Designing an antibody Fv against human FDXACB1

A lysine, the second of a pair in a surface loop, marked this site on human ferredoxin-fold anticodon-binding domain-containing protein 1 (FDXACB1). The binder was an antibody Fv, with a heavy chain (HC) and a light chain (LC). All the structures and affinity changes described here were computed, and none was measured.

Target sequence: LYPPCYVHDVSFWIDQKKGFDELEFHTVARAVSQDTIISIQFLSRFQHPKTQQVSLCYRLTYQTCDKALTQQQVASMQSQFRKEIQQHLYVIPR

Starting Fv: VH: QVQLVQSGAEVKKPGATVKISCKVSGYTFDDYKMHWVQQAPGKGLEWMGRVDPERGDTKYDPKFQGRVTITADTSTDTAYMELSSLRSEDTAVYYCARDYYPWYKYHRYFDYWGQGTLVTVSS VL: DIVMTQSPDSLAVSLGERATINCKSSQSVLSHPDNKNYLAWYQQKPGQPPKLLIYYASTRESGVPDRFSGSGSGTDFTLTISSLQAEDVAVYYCQQYYGHPTFGQGTKLEQL

Predicted starting complex, target first:
Amino acid sequence: LYPPCYVHDVSFWIDQKKGFDELEFHTVARAVSQDTIISIQFLSRFQHPKTQQVSLCYRLTYQTCDKALTQQQVASMQSQFRKEIQQHLYVIPR
Amino acid sequence: QVQLVQSGAEVKKPGATVKISCKVSGYTFDDYKMHWVQQAPGKGLEWMGRVDPERGDTKYDPKFQGRVTITADTSTDTAYMELSSLRSEDTAVYYCARDYYPWYKYHRYFDYWGQGTLVTVSS
Amino acid sequence: DIVMTQSPDSLAVSLGERATINCKSSQSVLSHPDNKNYLAWYQQKPGQPPKLLIYYASTRESGVPDRFSGSGSGTDFTLTISSLQAEDVAVYYCQQYYGHPTFGQGTKLEQL
Repeated sequence: LYPPCYVHDVSFWIDQKKGFDELEFHTVARAVSQDTIISIQFLSRFQHPKTQQVSLCYRLTYQTCDKALTQQQVASMQSQFRKEIQQHLYVIPR
Repeated sequence: QVQLVQSGAEVKKPGATVKISCKVSGYTFDDYKMHWVQQAPGKGLEWMGRVDPERGDTKYDPKFQGRVTITADTSTDTAYMELSSLRSEDTAVYYCARDYYPWYKYHRYFDYWGQGTLVTVSS
Repeated sequence: DIVMTQSPDSLAVSLGERATINCKSSQSVLSHPDNKNYLAWYQQKPGQPPKLLIYYASTRESGVPDRFSGSGSGTDFTLTISSLQAEDVAVYYCQQYYGHPTFGQGTKLEQL
């Protein structure tokens, strides 16, 4: 049997004056998850029609090859990741 | 119309500190980031770091981290780059350069450059 | 860091002829949110600062002559001068801005 795979989406408003650093986003994901995130897929860009604010959505796939992840471990990593991108990328999680 | 005017050439001894100014005109200084780029004689361009004049936050290339300090003074529309513990390999022309910054994108390409400041470090 | 490698290091081209300069990045510089390649080209003449020619890999900066064009995607990019003029003798640099800015080593373009 293959190890379980967990998928979580993250969406956030970007700080338009600071811009969005996609390479740093990947770097934070690897650091927080200790390389447990094996895939990061861009899903969508949304611009709010009234405020002109821009949000981005990415899909994160969590898996290991040597230990089974639990849903709670992945949820903890996802929570920490949301916190870290807010601090490092000046984004506001949705 | 947009101008970035740098301070004049400097000759320094090893171990000294240099501070170069970059005064801007023709645009709103606070709205754009200011970058510094090193070009050693006969060599290519190397990014050193940048400052956001509105907030004062900085980022530096690891090669220069610890020796470079980049600042902005919004009251005089002037950016500064200070490089300490100078070595002979720091002999170079130093440029300030403005990034183009559309309000929702992260960009670090440089549409306007200063004239360059030659710093010579001689033993 | 994303390493930028230009080729050739130098070339000589007759006036009116085509010049082609290649730039390769060590990883993709395509930004997914806006689907743009974060690559710029600069011209630098002796004693002058670099001058921006191209951004987003293929978009010409205002005031840059039509003979300059950029192409390519992902990791492989090209600057083309369709008909060389005497004033085009310079060193040309590519630069990525997907991550921390890095430049190619430069290509010296000479008149044959």

Numbering runs sequentially along each chain, without an antibody numbering scheme. The lysine was target K18, which formed salt bridges with HC D52 and HC D57, while target K17 paired with HC E54. The light chain hydrogen-bonded to target E22 and rested against target F20, L23, F42 and L56. Each mutant was built on the running best, initially this Fv, and compared with it.

HC E54→W put a large aromatic ring in place of the CDR-H2 glutamate that paired with target K17. Predicted affinity decreased sharply. The mutant could not be placed reliably on the target, so its contacts were uncertain, but losing a negative charge beside the lysines was a plausible cause.

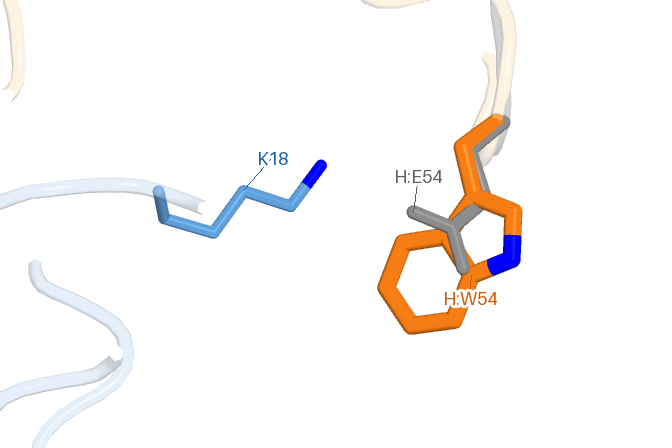
HC E54→W near target K18, with the old binder overlaid on the new pose, the old side chain in gray, the new one in orange and the target in blue. Dashes in these pictures mark polar contacts in a single prediction; the text goes by what most predictions agree on, which may be fewer bonds.

HC D52→E lengthened an acid that bridged to target K18 by one methylene group. The result was a decrease in predicted affinity, again without a trustworthy pose. Since the charge was preserved, the position may have depended on the shorter reach of aspartate.

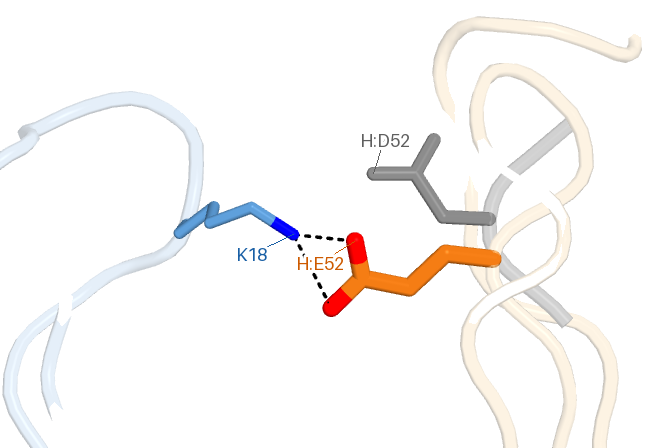
HC D52→E beside target K18.

In CDR-H3, HC K105→S replaced a lysine that only grazed target G19. Predicted affinity increased greatly, and this mutant became the running best. The serine merely brushed target K18, G19 and F20, and LC P33 lost its packing against target E22, so new contacts did not explain the gain. More likely, it helped to remove a long, positive side chain from beside a loop that already carried positive charges.

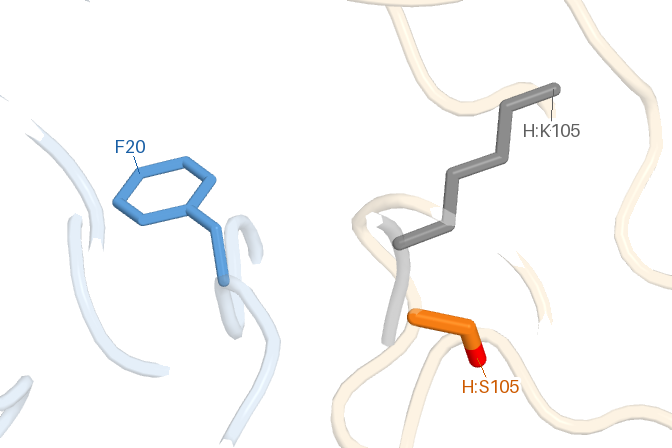
HC K105→S beside target F20.

HC Y104→I + HC Y106→H changed two CDR-H3 tyrosines. The first lay against target I14, R45 and V54 and shared a backbone hydrogen bond with target F20; the second touched target F20 and D21. Predicted affinity was essentially unchanged, and the pair was not kept. Isoleucine reproduced its predecessor's contacts, suggesting that an aromatic ring was dispensable there. Histidine stayed against target D21 and traded packing on target F20 for a backbone hydrogen bond. Elsewhere, new salt bridges to the target lysines may have offset contacts lost by HC Y101 and HC W103.

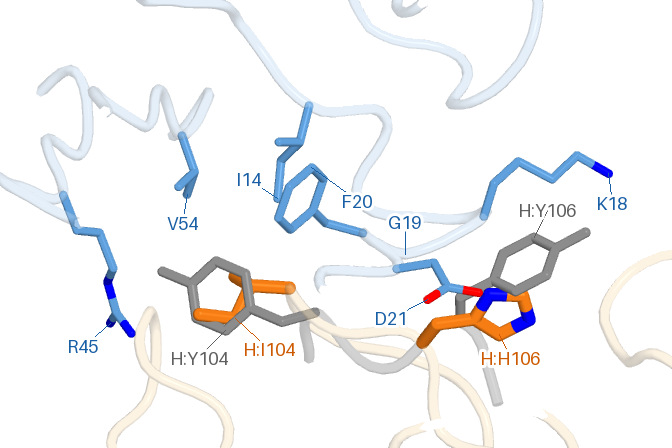
HC Y104→I + HC Y106→H among target I14, K18, G19, F20, D21, R45 and V54.

HC K33→W + LC H32→Y altered a lysine with no lasting target contact and a histidine that hydrogen-bonded to target E22 and packed against target E22 and F42. Together they decreased predicted affinity. The tryptophan reached target Y90, but the tyrosine held target E22 only through the backbone, and the bridge from HC E54 to target K17 disappeared. Those polar losses may have outweighed the added packing, though neither mutation was tested alone.

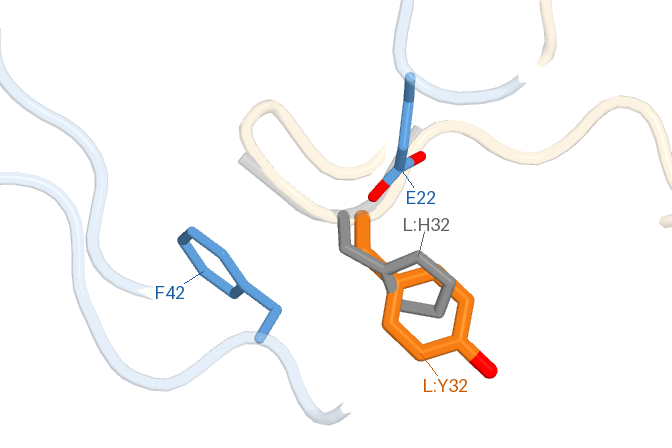
LC H32→Y with target E22 and F42.

HC K33→Q + LC P33→I changed the same unengaged lysine along with a CDR-L1 proline seated on target F20, F42 and L56. Predicted affinity decreased. Glutamine found no steady partner. Isoleucine touched target I14, F20 and E22 and made a backbone hydrogen bond to target R45, but left target F42 and L56, while neighboring LC H32 lost its side-chain bond to target E22. The rigid proline may have helped hold this loop in position.

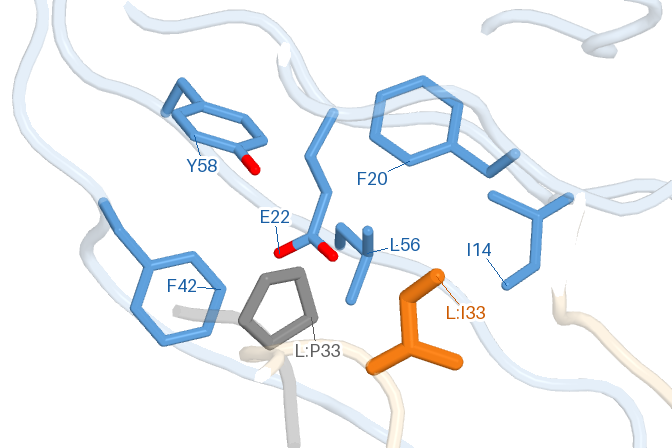
LC P33→I among target I14, F20, E22, F42, L56 and Y58.

HC K33→Y + HC R55→D replaced that lysine and an arginine that pressed against target K18, positive charge beside positive charge. This pair increased predicted affinity, and both mutations joined the running best. The tyrosine packed against target K18 and the aspartate formed a salt bridge with it, while HC D52 gained a bridge to target K17. Turning repulsion into attraction was a likely contributor, although its share could not be separated from the tyrosine's.

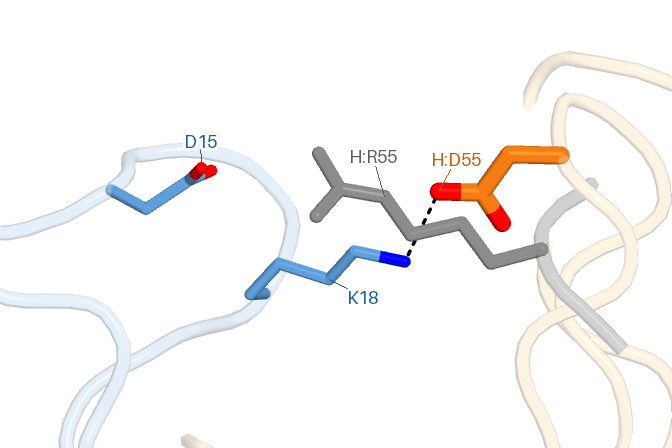
HC R55→D with target D15 and K18.

HC K59→W exchanged a lysine that lightly touched target Y90. Predicted affinity held about level, so the lysine stayed. The tryptophan only skimmed target K18 and Y90, and contacts gained by HC W103 came with losses nearby. Evidently, removing a positive charge did not help at every position.

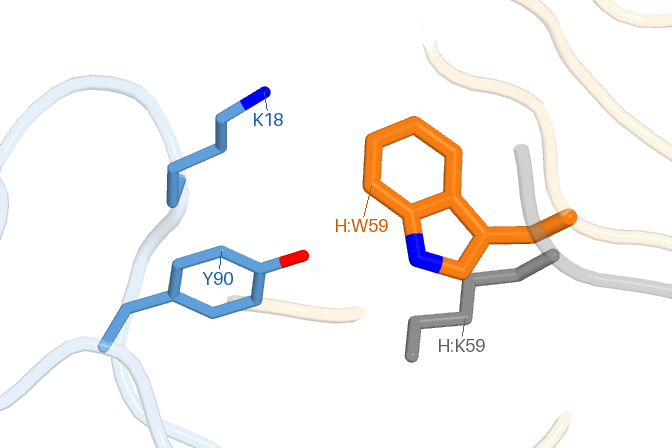
HC K59→W near target K18 and Y90.

HC H107→M put a flexible, nonpolar side chain where histidine had hydrogen-bonded to target D21. A decrease in predicted affinity followed. Methionine made no persistent contact, and HC Y104 lost its backbone bond to target F20. The bond to the target aspartate may have helped steady this stretch of CDR-H3.

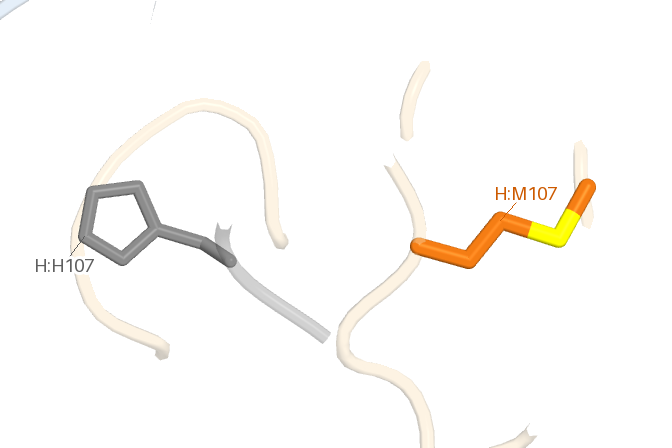
HC H107→M, with the old binder overlaid on the new pose and no target residue near enough to draw.

HC H107→S offered target D21 a small hydroxyl in place of the same histidine. Here too, predicted affinity decreased. Serine did not engage the target, and the backbone bond between HC Y104 and target F20 was again lost. Serine can donate a hydrogen bond, but it was probably too short to deliver one here.

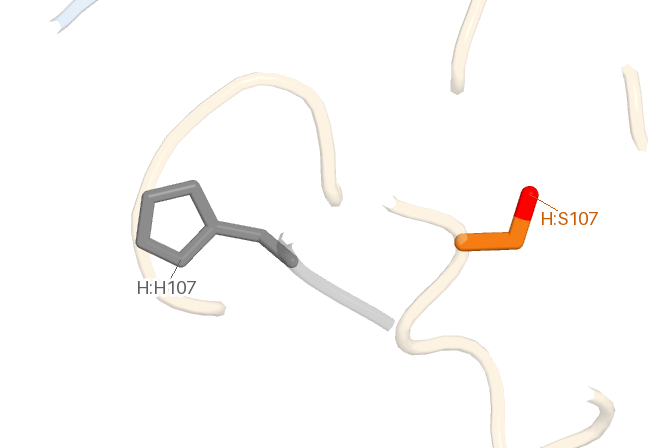
HC H107→S, with the old binder overlaid on the new pose and no target residue within drawing range.

HC H107→W swapped that partner of target D21 for a larger ring. Predicted affinity increased slightly, enough to make this the running best. Tryptophan kept the hydrogen bond. Like histidine, it carries an NH on a rigid ring, which suggested that the position needed a donor held at the proper distance. The contacts did not explain its small edge over histidine.

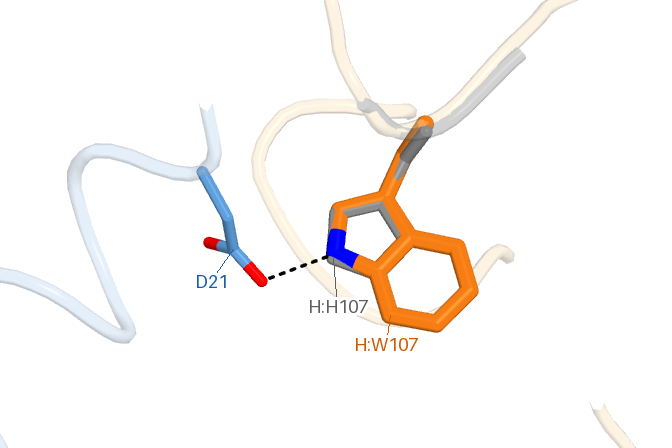
HC H107→W beside target D21.

HC D52→Y + HC Y104→N + HC W107→R + LC P33→M spanned the interface. The aspartate had bridged to target K17 and K18, and the tyrosine had contacted target I14, Q16, F20 and V54. The tryptophan had bonded to target D21, and the proline had sat on target F20, F42 and L56. Predicted affinity decreased steeply. HC Y52 touched target K18 without a salt bridge, HC N104 scarcely reached the target, and HC R107 made no steady contact despite a charge complementary to target D21. LC M33 kept some packing but left target F42. The losses probably added up, and no single mutation could be blamed.

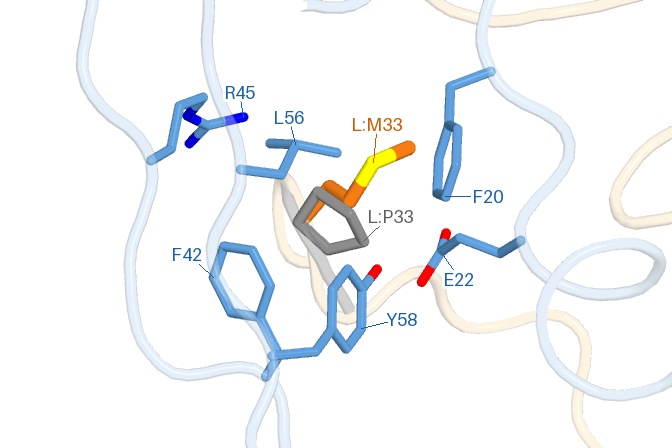
LC P33→M among target F20, E22, F42, R45, L56 and Y58.

HC D57→E + HC W103→D + HC Y104→I + LC S31→Y also involved both chains. The aspartate had bonded to target K18 and Y90, and the tryptophan had leaned on target R45. The tyrosine had contacted target I14, Q16, F20 and V54, while the serine had just grazed target E22. Predicted affinity increased, and all four mutations entered the running best. HC E57 preserved the aspartate's bonds, and HC D103 formed a salt bridge with target R45. HC I104 nestled against target I14, R45 and L56 and kept the backbone bond to target F20. LC Y31 lay against target F20 and E22 and hydrogen-bonded to the former's backbone. Better charge pairing and fuller packing were both plausible reasons, but neither was isolated.

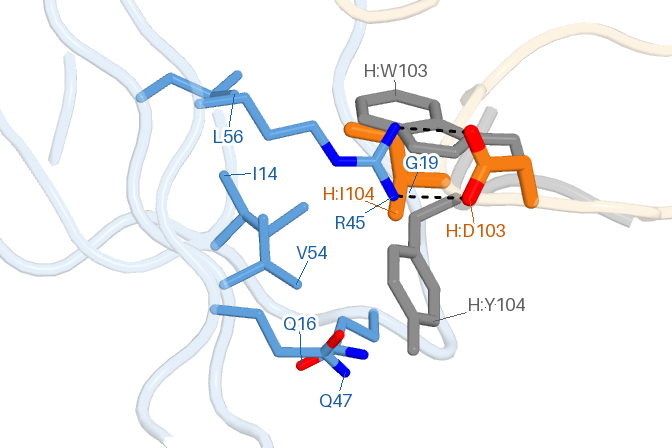
HC W103→D + HC Y104→I among target I14, Q16, G19, R45, Q47, V54 and L56.

HC E54→T + HC D103→W replaced the acids paired with target K17 and R45, respectively. The decrease in predicted affinity was large. Threonine had no stable contact, tryptophan lay against target K17, and the Fv shifted, separating HC D52, D55 and E57 from target K18. The replaced acids may have helped set the whole pose, consistent with the earlier result for HC E54→W.

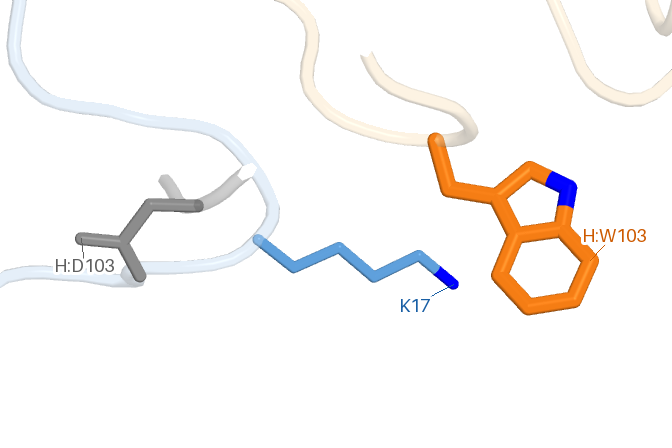
HC D103→W near target K17, with the old binder overlaid on the new pose.

HC E57→Y + HC Y106→M + LC P33→M changed the glutamate bonded to target K18 and Y90, a tyrosine spread over target G19, F20, D21 and Y90, and the proline on target F20, F42 and L56. Predicted affinity decreased greatly. HC Y57 kept the bond to target Y90 but could not form a salt bridge, and neither methionine packed against target F20. Bridges from HC D52 and D55 to target K18, and from HC D103 to target R45, also vanished. This wider loss of charge pairing probably mattered, whichever mutation caused it.

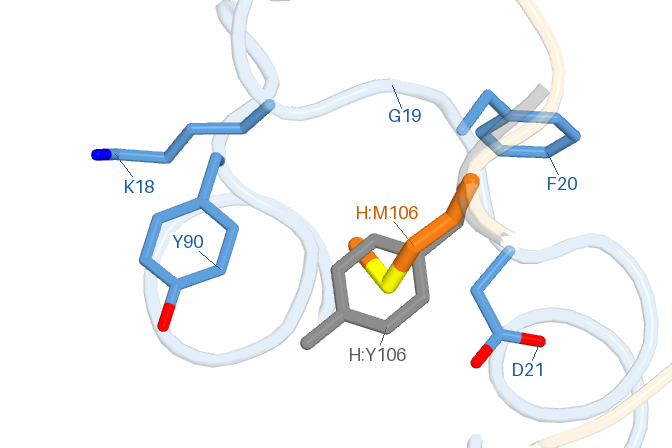
HC Y106→M among target K18, G19, F20, D21 and Y90.

The best design overall carried HC K33→Y + HC R55→D + HC D57→E + HC W103→D + HC Y104→I + HC K105→S + HC H107→W + LC S31→Y. Its predicted affinity was far above that of the starting Fv, and its interface was modeled with confidence.

Final Fv: VH: QVQLVQSGAEVKKPGATVKISCKVSGYTFDDYYMHWVQQAPGKGLEWMGRVDPEDGETKYDPKFQGRVTITADTSTDTAYMELSSLRSEDTAVYYCARDYYPDISYWRYFDYWGQGTLVTVSS VL: DIVMTQSPDSLAVSLGERATINCKSSQSVLYHPDNKNYLAWYQQKPGQPPKLLIYYASTRESGVPDRFSGSGSGTDFTLTISSLQAEDVAVYYCQQYYGHPTFGQGTKLEQL

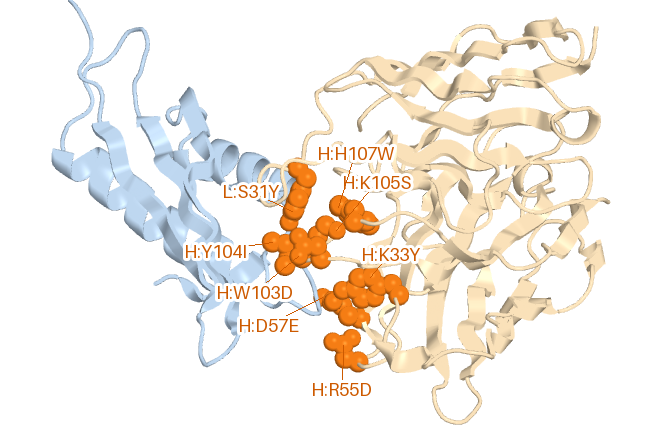
The whole final complex, with the target in pale blue, the binder in pale orange and the side chains that differ from the start as orange spheres.

The predictions favored a binder that met this target's positive charges with acids: HC D52, D55 and E57 around target K18, HC E54 at target K17, and HC D103 at target R45. Length counted too, with aspartate preferred to glutamate at HC 52. In CDR-H3, they favored a small, neutral residue at HC 105 and a ring NH donor at HC 107 for target D21, alongside hydrophobic bulk at HC 104 and backbone bonds from HC 104 and 106 to target F20. On the light chain, the preferred designs kept LC P33 on target F20, F42 and L56 and held target E22 with LC H32 and Y98, with LC Y31 adding packing in the best one. The things to avoid were positive side chains at HC 105 and probably HC 55, neutral replacements for the CDR-H2 acids, and short or flexible side chains at HC 107. The light-chain preferences were less certain, because those positions changed only in combination with others or, like LC 98, not at all.